Target, a fungal DUF1772-domain-containing protein: MATQPVPLSTQLHALGVTAALVYSGFSFGASYLTVPLVIPLPARHATVFFRDFFYNGATAMVPLSLLGAAACATGSYVLRSNARSAEGVVRVLGQEVRASTLGYIAAAALMAGLPWTQAVMMAVNNRLIALAADPGASDRAAAEVVDLLRQWRWMNFVRSTLGLVGGVLGLSAIVGQK

Starting design, a 73-residue minibinder: MSSRFYIDLFFLYLNFLARHFDPSDEDERFLYDLGFFYYLFIYFYFGPEAAEELLERFERFIERFRRRRRRRR

Predicted structure:
Amino acid sequence: MATQPVPLSTQLHALGVTAALVYSGFSFGASYLTVPLVIPLPARHATVFFRDFFYNGATAMVPLSLLGAAACATGSYVLRSNARSAEGVVRVLGQEVRASTLGYIAAAALMAGLPWTQAVMMAVNNRLIALAADPGASDRAAAEVVDLLRQWRWMNFVRSTLGLVGGVLGLSAIVGQK
Amino acid sequence: MSSRFYIDLFFLYLNFLARHFDPSDEDERFLYDLGFFYYLFIYFYFGPEAAEELLERFERFIERFRRRRRRRR
Repeated sequence: MATQPVPLSTQLHALGVTAALVYSGFSFGASYLTVPLVIPLPARHATVFFRDFFYNGATAMVPLSLLGAAACATGSYVLRSNARSAEGVVRVLGQEVRASTLGYIAAAALMAGLPWTQAVMMAVNNRLIALAADPGASDRAAAEVVDLLRQWRWMNFVRSTLGLVGGVLGLSAIVGQK
Repeated sequence: MSSRFYIDLFFLYLNFLARHFDPSDEDERFLYDLGFFYYLFIYFYFGPEAAEELLERFERFIERFRRRRRRRR
């Protein structure tokens, strides 16, 4: 039996959902699993680990959020531009919402991680990275290092939720396409 | 990661879209919107020199898209 070709909007929303869920899973794993394992390390090692983890994480997380947002937005653009598309409606919180609108909101949720990082997390990041350059200062500030890692953990749980919201809304957009 | 990686990644995505879009004025405007937001990203994360490189490549990409549109119309 011949299969029907997958619409471009569905391919793009699926790409965006995949990026959002990988982003959310990586970010959640950082807060749930990784940071609690780093906290009991001597502070001189914890700060160096955080620095390397931060830079390596940004290499993966930034492209995922950007391409995920772009894919969700482009899929919604394609849905809105195709006059012959049967664009469905999905009920969200008692409101009927067009599938294309859900994809745009998913893109916004993914993009929100960047200002969250800049406005909320960057001071903690910069302090931990500065301490990583000086093992003696790290060890003298061990209580501060633990406190900073705990702050980071909670702020990053928020960031991972933005990715999860993006993924769920992108999935809802796919389900709403008829 | 270098600005070149992020610029190359953006154009990989744009070339994928171009294979699937039928050229139109509306599609061109949407591509400009994507380019604008990605220009801002490159500008603030990597500086104006990297953003200028992105802009030069984007202008060539858009001109190719415009030539396809003219041939299809």

The site is a largely nonpolar, helical surface. The binder's first helix runs past target V62, P63, L67, A70, T74, L12 and L8, and its second past target Y77, T74, L66 and V62. Every structure and binding outcome here comes from computation, and none is measured. Each trial makes replacements in the baseline, the best design so far, beginning with the starting design.

## Trial 1

Problem: Is the M1L/E26D/D27H variant predicted to be a stronger or weaker binder than the baseline?

Solution: Weaker. In the baseline, binder M1 rests on target T59, while E26 and D27, in the second helix, hydrogen-bond with target Y77. A shorter residue at 26 and a ring at 27 may disturb that arrangement, but the variant has no reliable placement to inspect.

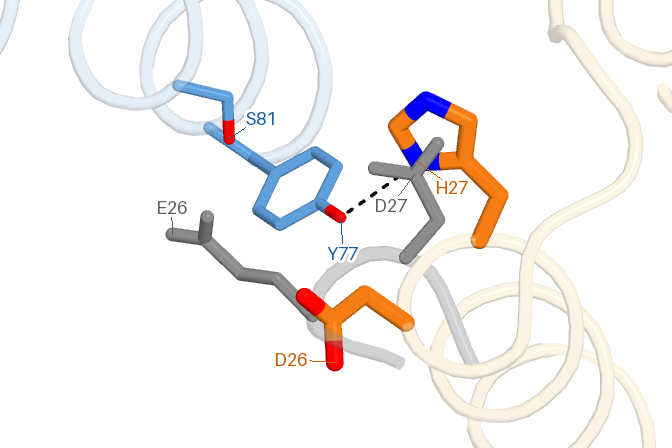
Binder D27H and E26D near target Y77 and S81, with old side chains gray, new ones orange and target residues blue. Here and below, any dashes link polar atoms that lie close in one sampled model; a bond that most other predictions lack is treated as absent in the text.

## Trial 2

Problem: Would M1F/F21Y be expected to bind more weakly than the baseline, or more strongly?

Solution: Far more weakly, most likely. Binder F21, in the loop between helices, touches target L8 and Y77. An added hydroxyl may suit that spot poorly, or the ring replacing M1 may be responsible. The variant's position is too uncertain to tell.

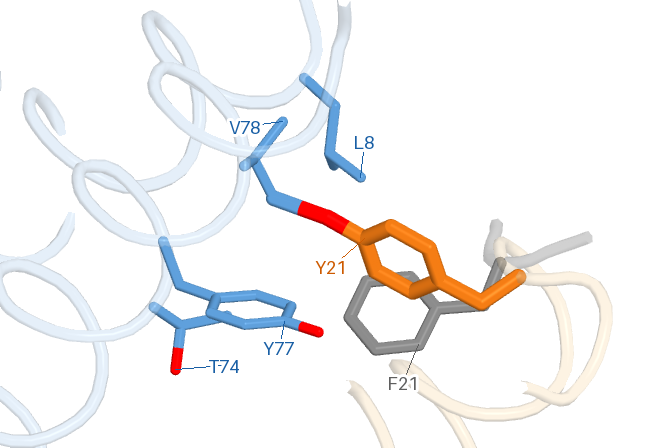
Binder F21Y near target L8, T74, Y77 and V78.

## Trial 3

Problem: Would predicted binding be better or worse after F16L/D27E?

Solution: Much worse, apparently, and no dependable complex emerges. Binder F16, in the first helix, covers target L8, and leucine offers less surface. Glutamate keeps D27's charge but lengthens the side chain, possibly spoiling its hydrogen bond to target Y77.

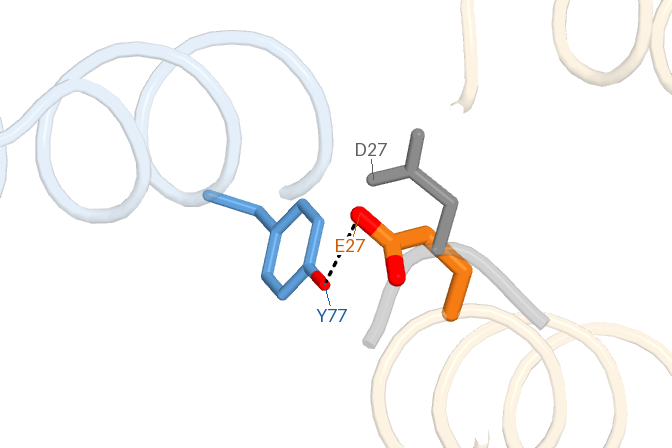
Binder D27E beside target Y77.

## Trial 4

Problem: You need a binder at least as good as the baseline. Is Y6F/L17A/F41D predicted to clear that bar?

Solution: No, it falls far short. Binder Y6 lies against target V62 and P63, L17 against target L12 and T74, and F41 against target V62 and L66. The new contacts are unknown, but shrinking L17 and putting a charge beside nonpolar residues are both plausible costs.

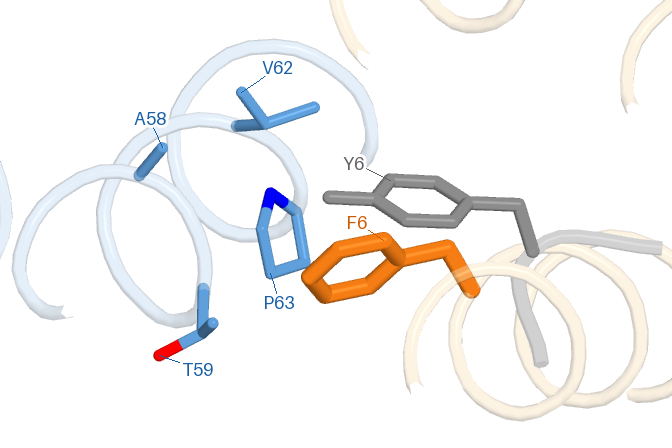
Binder Y6F near target A58, T59, V62 and P63.

## Trial 5

Problem: Is M1N/Y6L a stronger or weaker binder than the baseline, as modelled?

Solution: Weaker, with no trustworthy placement. Leucine may cover target V62 and P63 less well than the ring of binder Y6. The polar replacement of M1, beside target T59, cannot be judged separately.

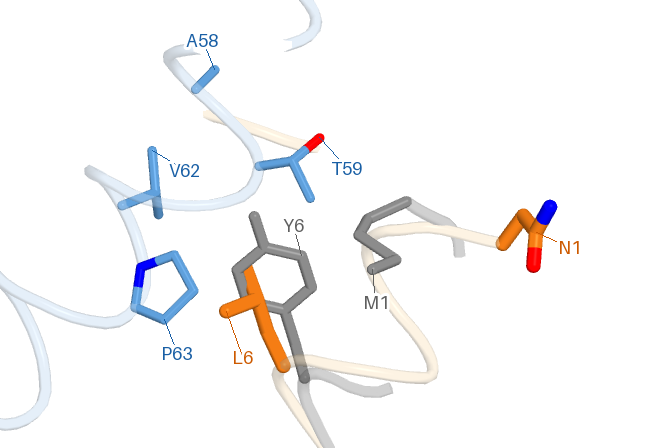
Binder Y6L and M1N near target A58, T59, V62 and P63.

## Trial 6

Problem: Would D27N/F30Y be expected to bind more weakly than the baseline, or more strongly?

Solution: More strongly, most likely. Binder Y30, in the second helix, keeps phenylalanine's contacts with target T74 and Y77 and adds hydrogen bonds to T74, including its backbone. Binder N27 loses the backbone hydrogen bond with target Y77 but keeps a side-chain link, and binder F21 gains target V78.

A hydroxyl with a partner waiting is an appealing explanation, though removing the charge at 27 may also help. Both replacements enter the baseline.

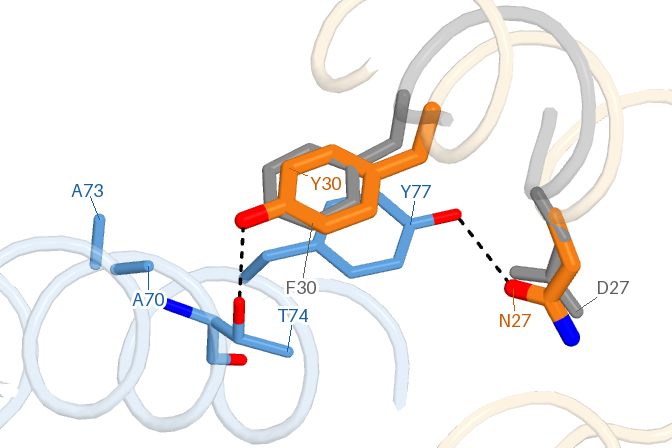
Binder F30Y and D27N near target A70, A73, T74 and Y77.

## Trial 7

Problem: Would predicted binding be better or worse after E26N/N27D/L34Q?

Solution: Far worse, apparently. Binder E26 now hydrogen-bonds with target S81 as well as Y77, and asparagine may be too short to do the same. Position 27 regains its charge, and binder L34, which grazes target T74, becomes polar. Without a credible complex, these effects stay entangled.

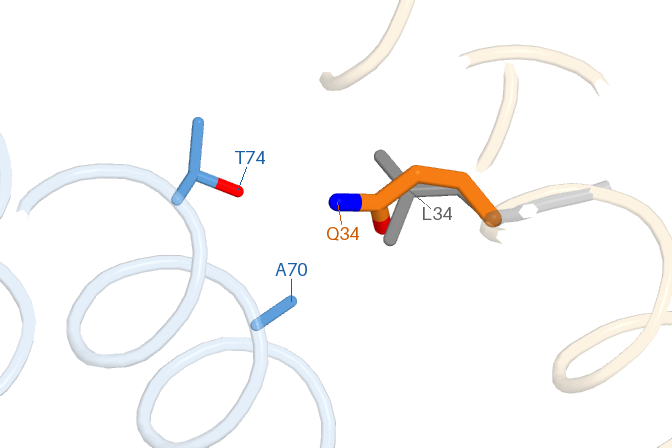
Binder L34Q near target A70 and T74, with the variant laid onto the earlier design's pose.

## Trial 8

Problem: Is L9F/E26L/Y30E expected at least to match the baseline?

Solution: No, it falls well short and finds no reliable position. Glutamate removes the binder ring that lies against target T74 and Y77, while leucine at 26 cannot hydrogen-bond to target S81. Binder L9, only brushing target P63, also becomes bulkier. Any of these could contribute.

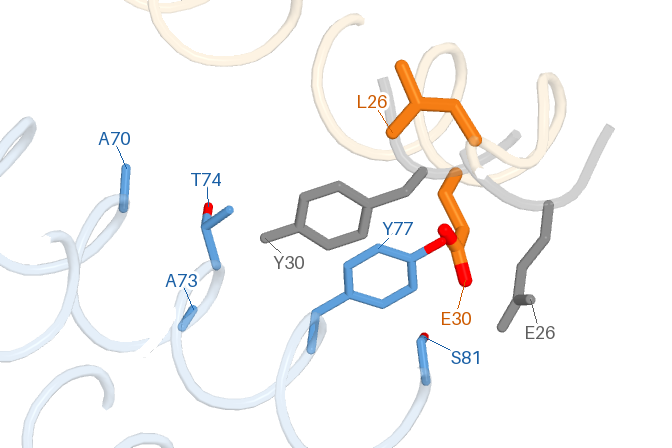
Binder Y30E and E26L near target A70, A73, T74, Y77 and S81, with the variant laid onto the earlier design's pose.

## Trial 9

Problem: Is F16T/E26M predicted to be a stronger or weaker binder than the baseline?

Solution: Much weaker, and its placement is unresolved. Threonine is a small, polar substitute for binder F16 against target L8. Methionine has roughly the reach of binder E26 but lacks its carboxylate, so polar contact near target Y77 and S81 may suffer too.

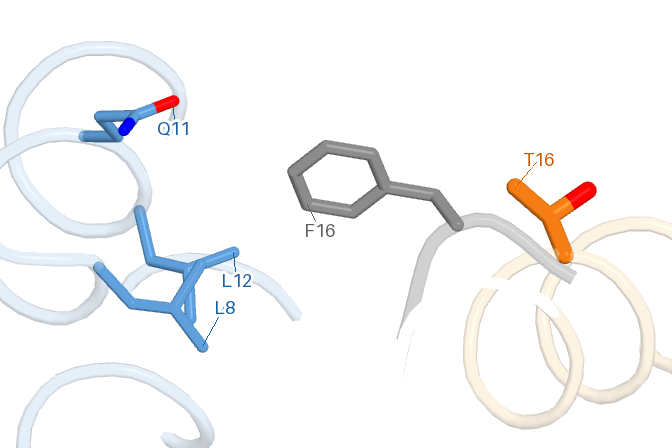
Binder F16T near target L8, Q11 and L12.

## Trial 10

Problem: Would I7E/L9I/Y13F be expected to bind more weakly than the baseline, or more strongly?

Solution: More strongly, most likely. In the first helix, binder F13 gives up tyrosine's hydrogen bonds to target T74 and the A70 backbone. It keeps target L12, L67, A70 and A71 and adds L15. Binder I9 meets target P63 more fully than leucine does, while position 7 has no consistent contact before or after.

A plain ring may suit this greasy pocket better, although the gain belongs to the replacements together. All three are carried forward.

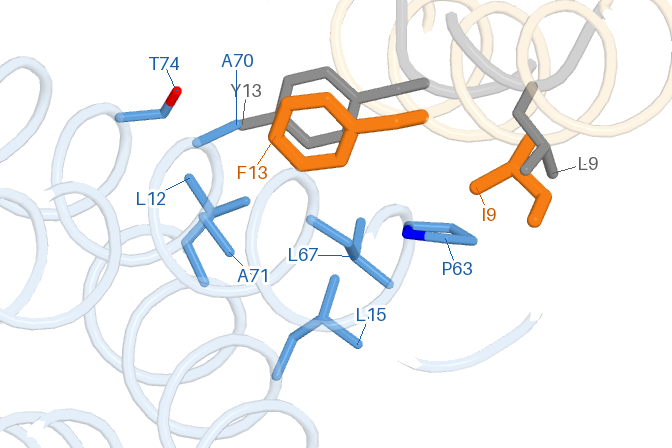
Binder Y13F and L9I near target L12, L15, P63, L67, A70, A71 and T74.

## Trial 11

Problem: Would predicted binding be better or worse after F16V/Y30R?

Solution: Much worse, apparently. Binder F16 now spans target L8 and L12, a stretch valine probably cannot cover. Arginine can hydrogen-bond, but it is charged and flexible where binder Y30 holds a rigid ring against target T74 and Y77. No convincing complex is available to test either idea.

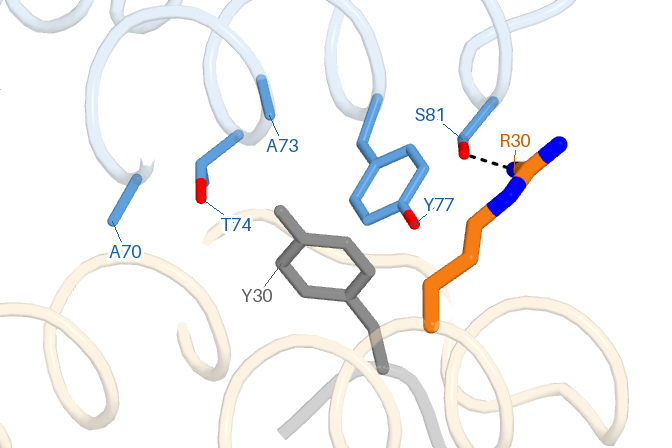
Binder Y30R near target A70, A73, T74, Y77 and S81.

## Trial 12

Problem: The bar is to equal or beat the baseline. Is F5M/F13E/F21L predicted to clear it?

Solution: No, it misses by a wide margin. Binder E13 keeps target L67 and hydrogen-bonds to the A71 backbone, but loses the ring's nonpolar contacts with target L12, L15, A70 and A71. Binder L21 loses target Y77 and only skims L8 and V78. Binder E26 and Y38 also stop resting against target Y77 and L66, respectively.

Binder M5 settles on target T59, which F5 only grazes, and binder F10 gains target L66. These additions seemingly cannot offset the lost rings and a charge in a nonpolar pocket.

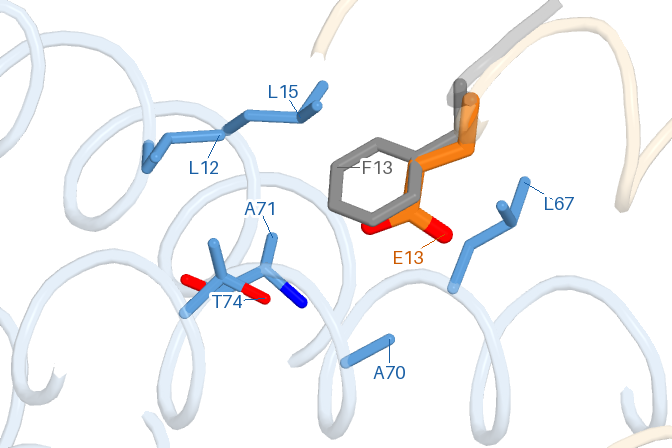
Binder F13E near target L12, L15, L67, A70, A71 and T74.

## Trial 13

Problem: Is I9F/L17Q a stronger or weaker binder than the baseline, as modelled?

Solution: Far weaker, with its position in doubt. Phenylalanine may be too bulky where binder I9 meets target P63. Glutamine puts a polar amide where binder L17 lies against target L12 and T74, which may be costly to bury.

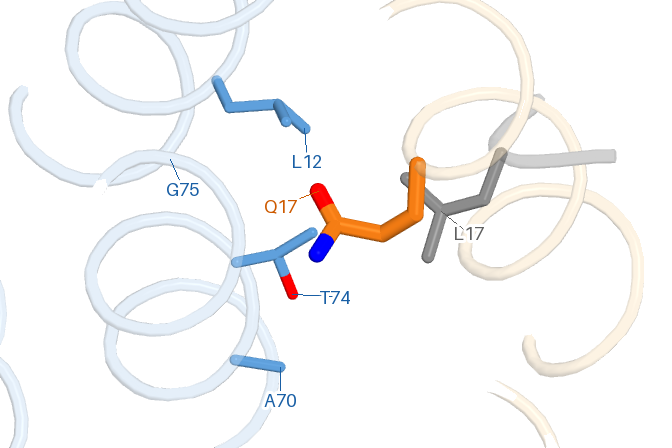
Binder L17Q near target L12, A70, T74 and G75, with the variant laid onto the earlier design's pose.

## Trial 14

Problem: Would L34M/Y45H be expected to bind more weakly than the baseline, or more strongly?

Solution: Probably neither; the two are roughly equal. Binder M34 brushes target A70 and T74, where leucine brushes T74. Binder H45 loses tyrosine's faint contact with target A58 and V62. Such marginal contacts in the second helix presumably count for little, and the baseline stays.

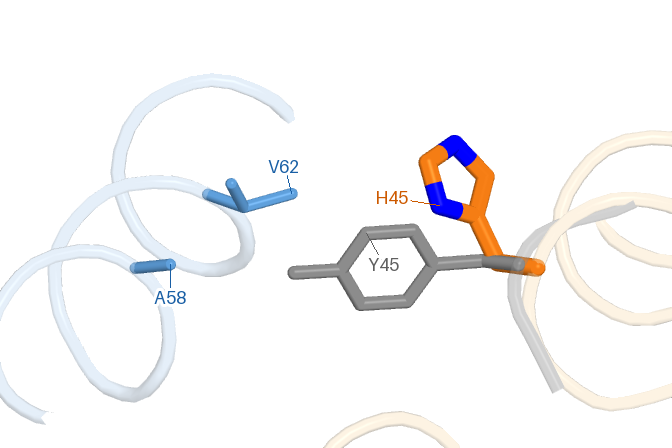
Binder Y45H near target A58 and V62.

## Trial 15

Problem: Would predicted binding be better or worse after E26D/Y30A?

Solution: Far worse, apparently, and the variant cannot be placed with confidence. Alanine removes both the ring and the hydroxyl that binder Y30 presents to target T74. Aspartate keeps binder E26's charge, but may not reach target Y77 and S81 in the same way.

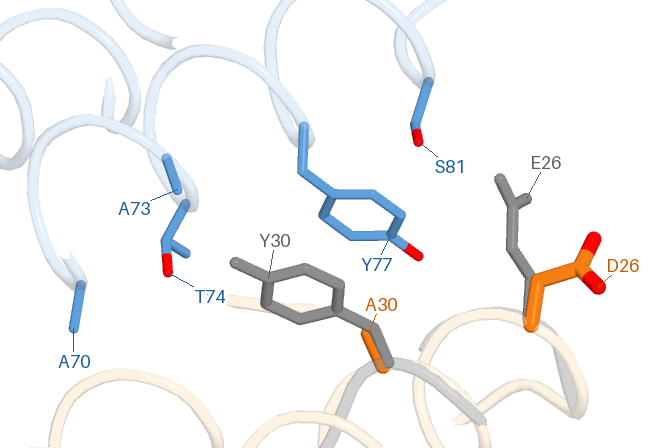
Binder Y30A and E26D near target A70, A73, T74, Y77 and S81, with the variant laid onto the earlier design's pose.

## Trial 16

Problem: Is L17H/F41Y predicted to be at least as good as the baseline?

Solution: No, it falls far below. Histidine brings a polar ring to binder position 17, beside target L12 and T74. Tyrosine adds a hydroxyl to binder F41, whose target neighbors V62 and L66 have no side-chain partner for it. Either could hurt, but the new contacts are unresolved.

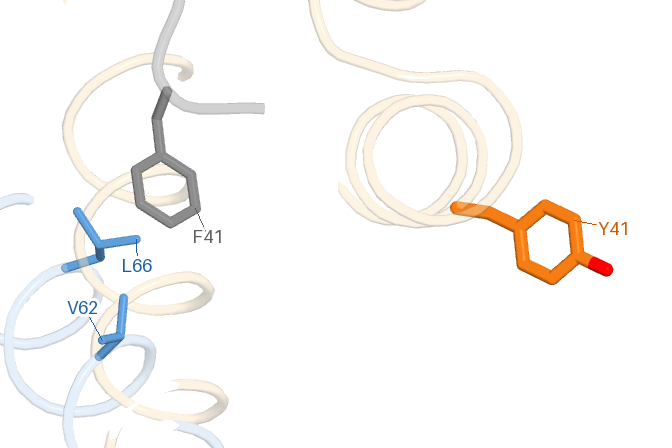
Binder F41Y near target V62 and L66, with the variant laid onto the earlier design's pose.

## Trial 17

Problem: Is M1Q/F41A predicted to be a stronger or weaker binder than the baseline?

Solution: Stronger. Binder Q1 gives up methionine's contact with target T59, and A41 keeps target L66 but loses V62. Meanwhile, binder Y45 gains target T117.

A small nonpolar residue at 41 may let the end of the second helix settle closer, without the polarity of the aspartate or tyrosine tried there. Q1 may share the credit, and both replacements are kept.

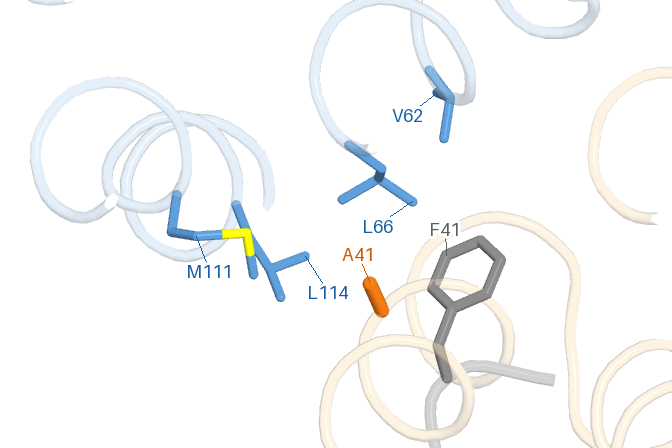
Binder F41A near target V62, L66, M111 and L114.

## What the target wants

The best design carries M1Q/I7E/L9I/Y13F/D27N/F30Y/F41A. It is predicted to bind far better than the start, with a confidently modelled interface.

Final sequence: QSSRFYEDIFFLFLNFLARHFDPSDENERYLYDLGFFYYLAIYFYFGPEAAEELLERFERFIERFRRRRRRRR

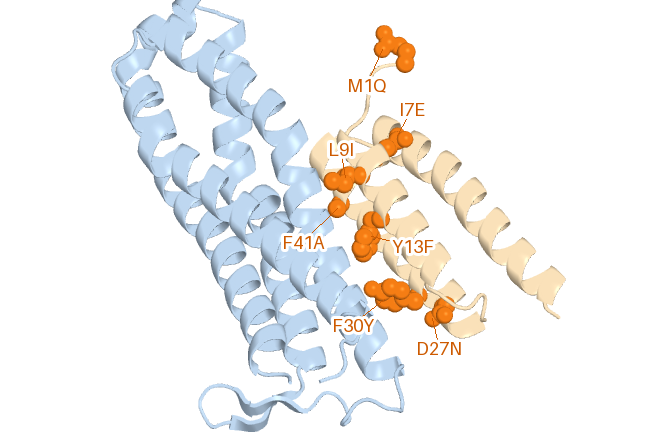
The whole final complex, with the target pale blue, the binder pale orange and side chains that differ from the start as orange spheres.

Because every trial combines replacements, preferences at single positions remain inferences. Along the binder's first helix and loop, the predictions favor a mostly nonpolar face. Binder F13 sits among target L12, L15, L67, A70 and A71, while F16 and L17 cover target L8, L12 and T74. Binder F21 meets target Y77 and V78, and F5, Y6 and I9 cover target P63 and L67.

Around target T74 and Y77, they favor well-placed polar groups: glutamate at binder 26, asparagine at 27 and tyrosine at 30. Farther along, they favor alanine at binder 41, beside target L66. In that design, binder Y45 lies against target V62, L114 and T117, F46 meets target A58 and V62, and F44 makes a backbone hydrogen bond with target Q118.

The predictions argue against a charge at binder 13 or 41, phenylalanine at 9, smaller residues at 16, small or polar residues at 17, and giving up F21, E26 or the ring at 30. They favor hydroxyls selectively: the best design has one at binder 30, partnered by target T74, and none in the nonpolar pocket around binder 13.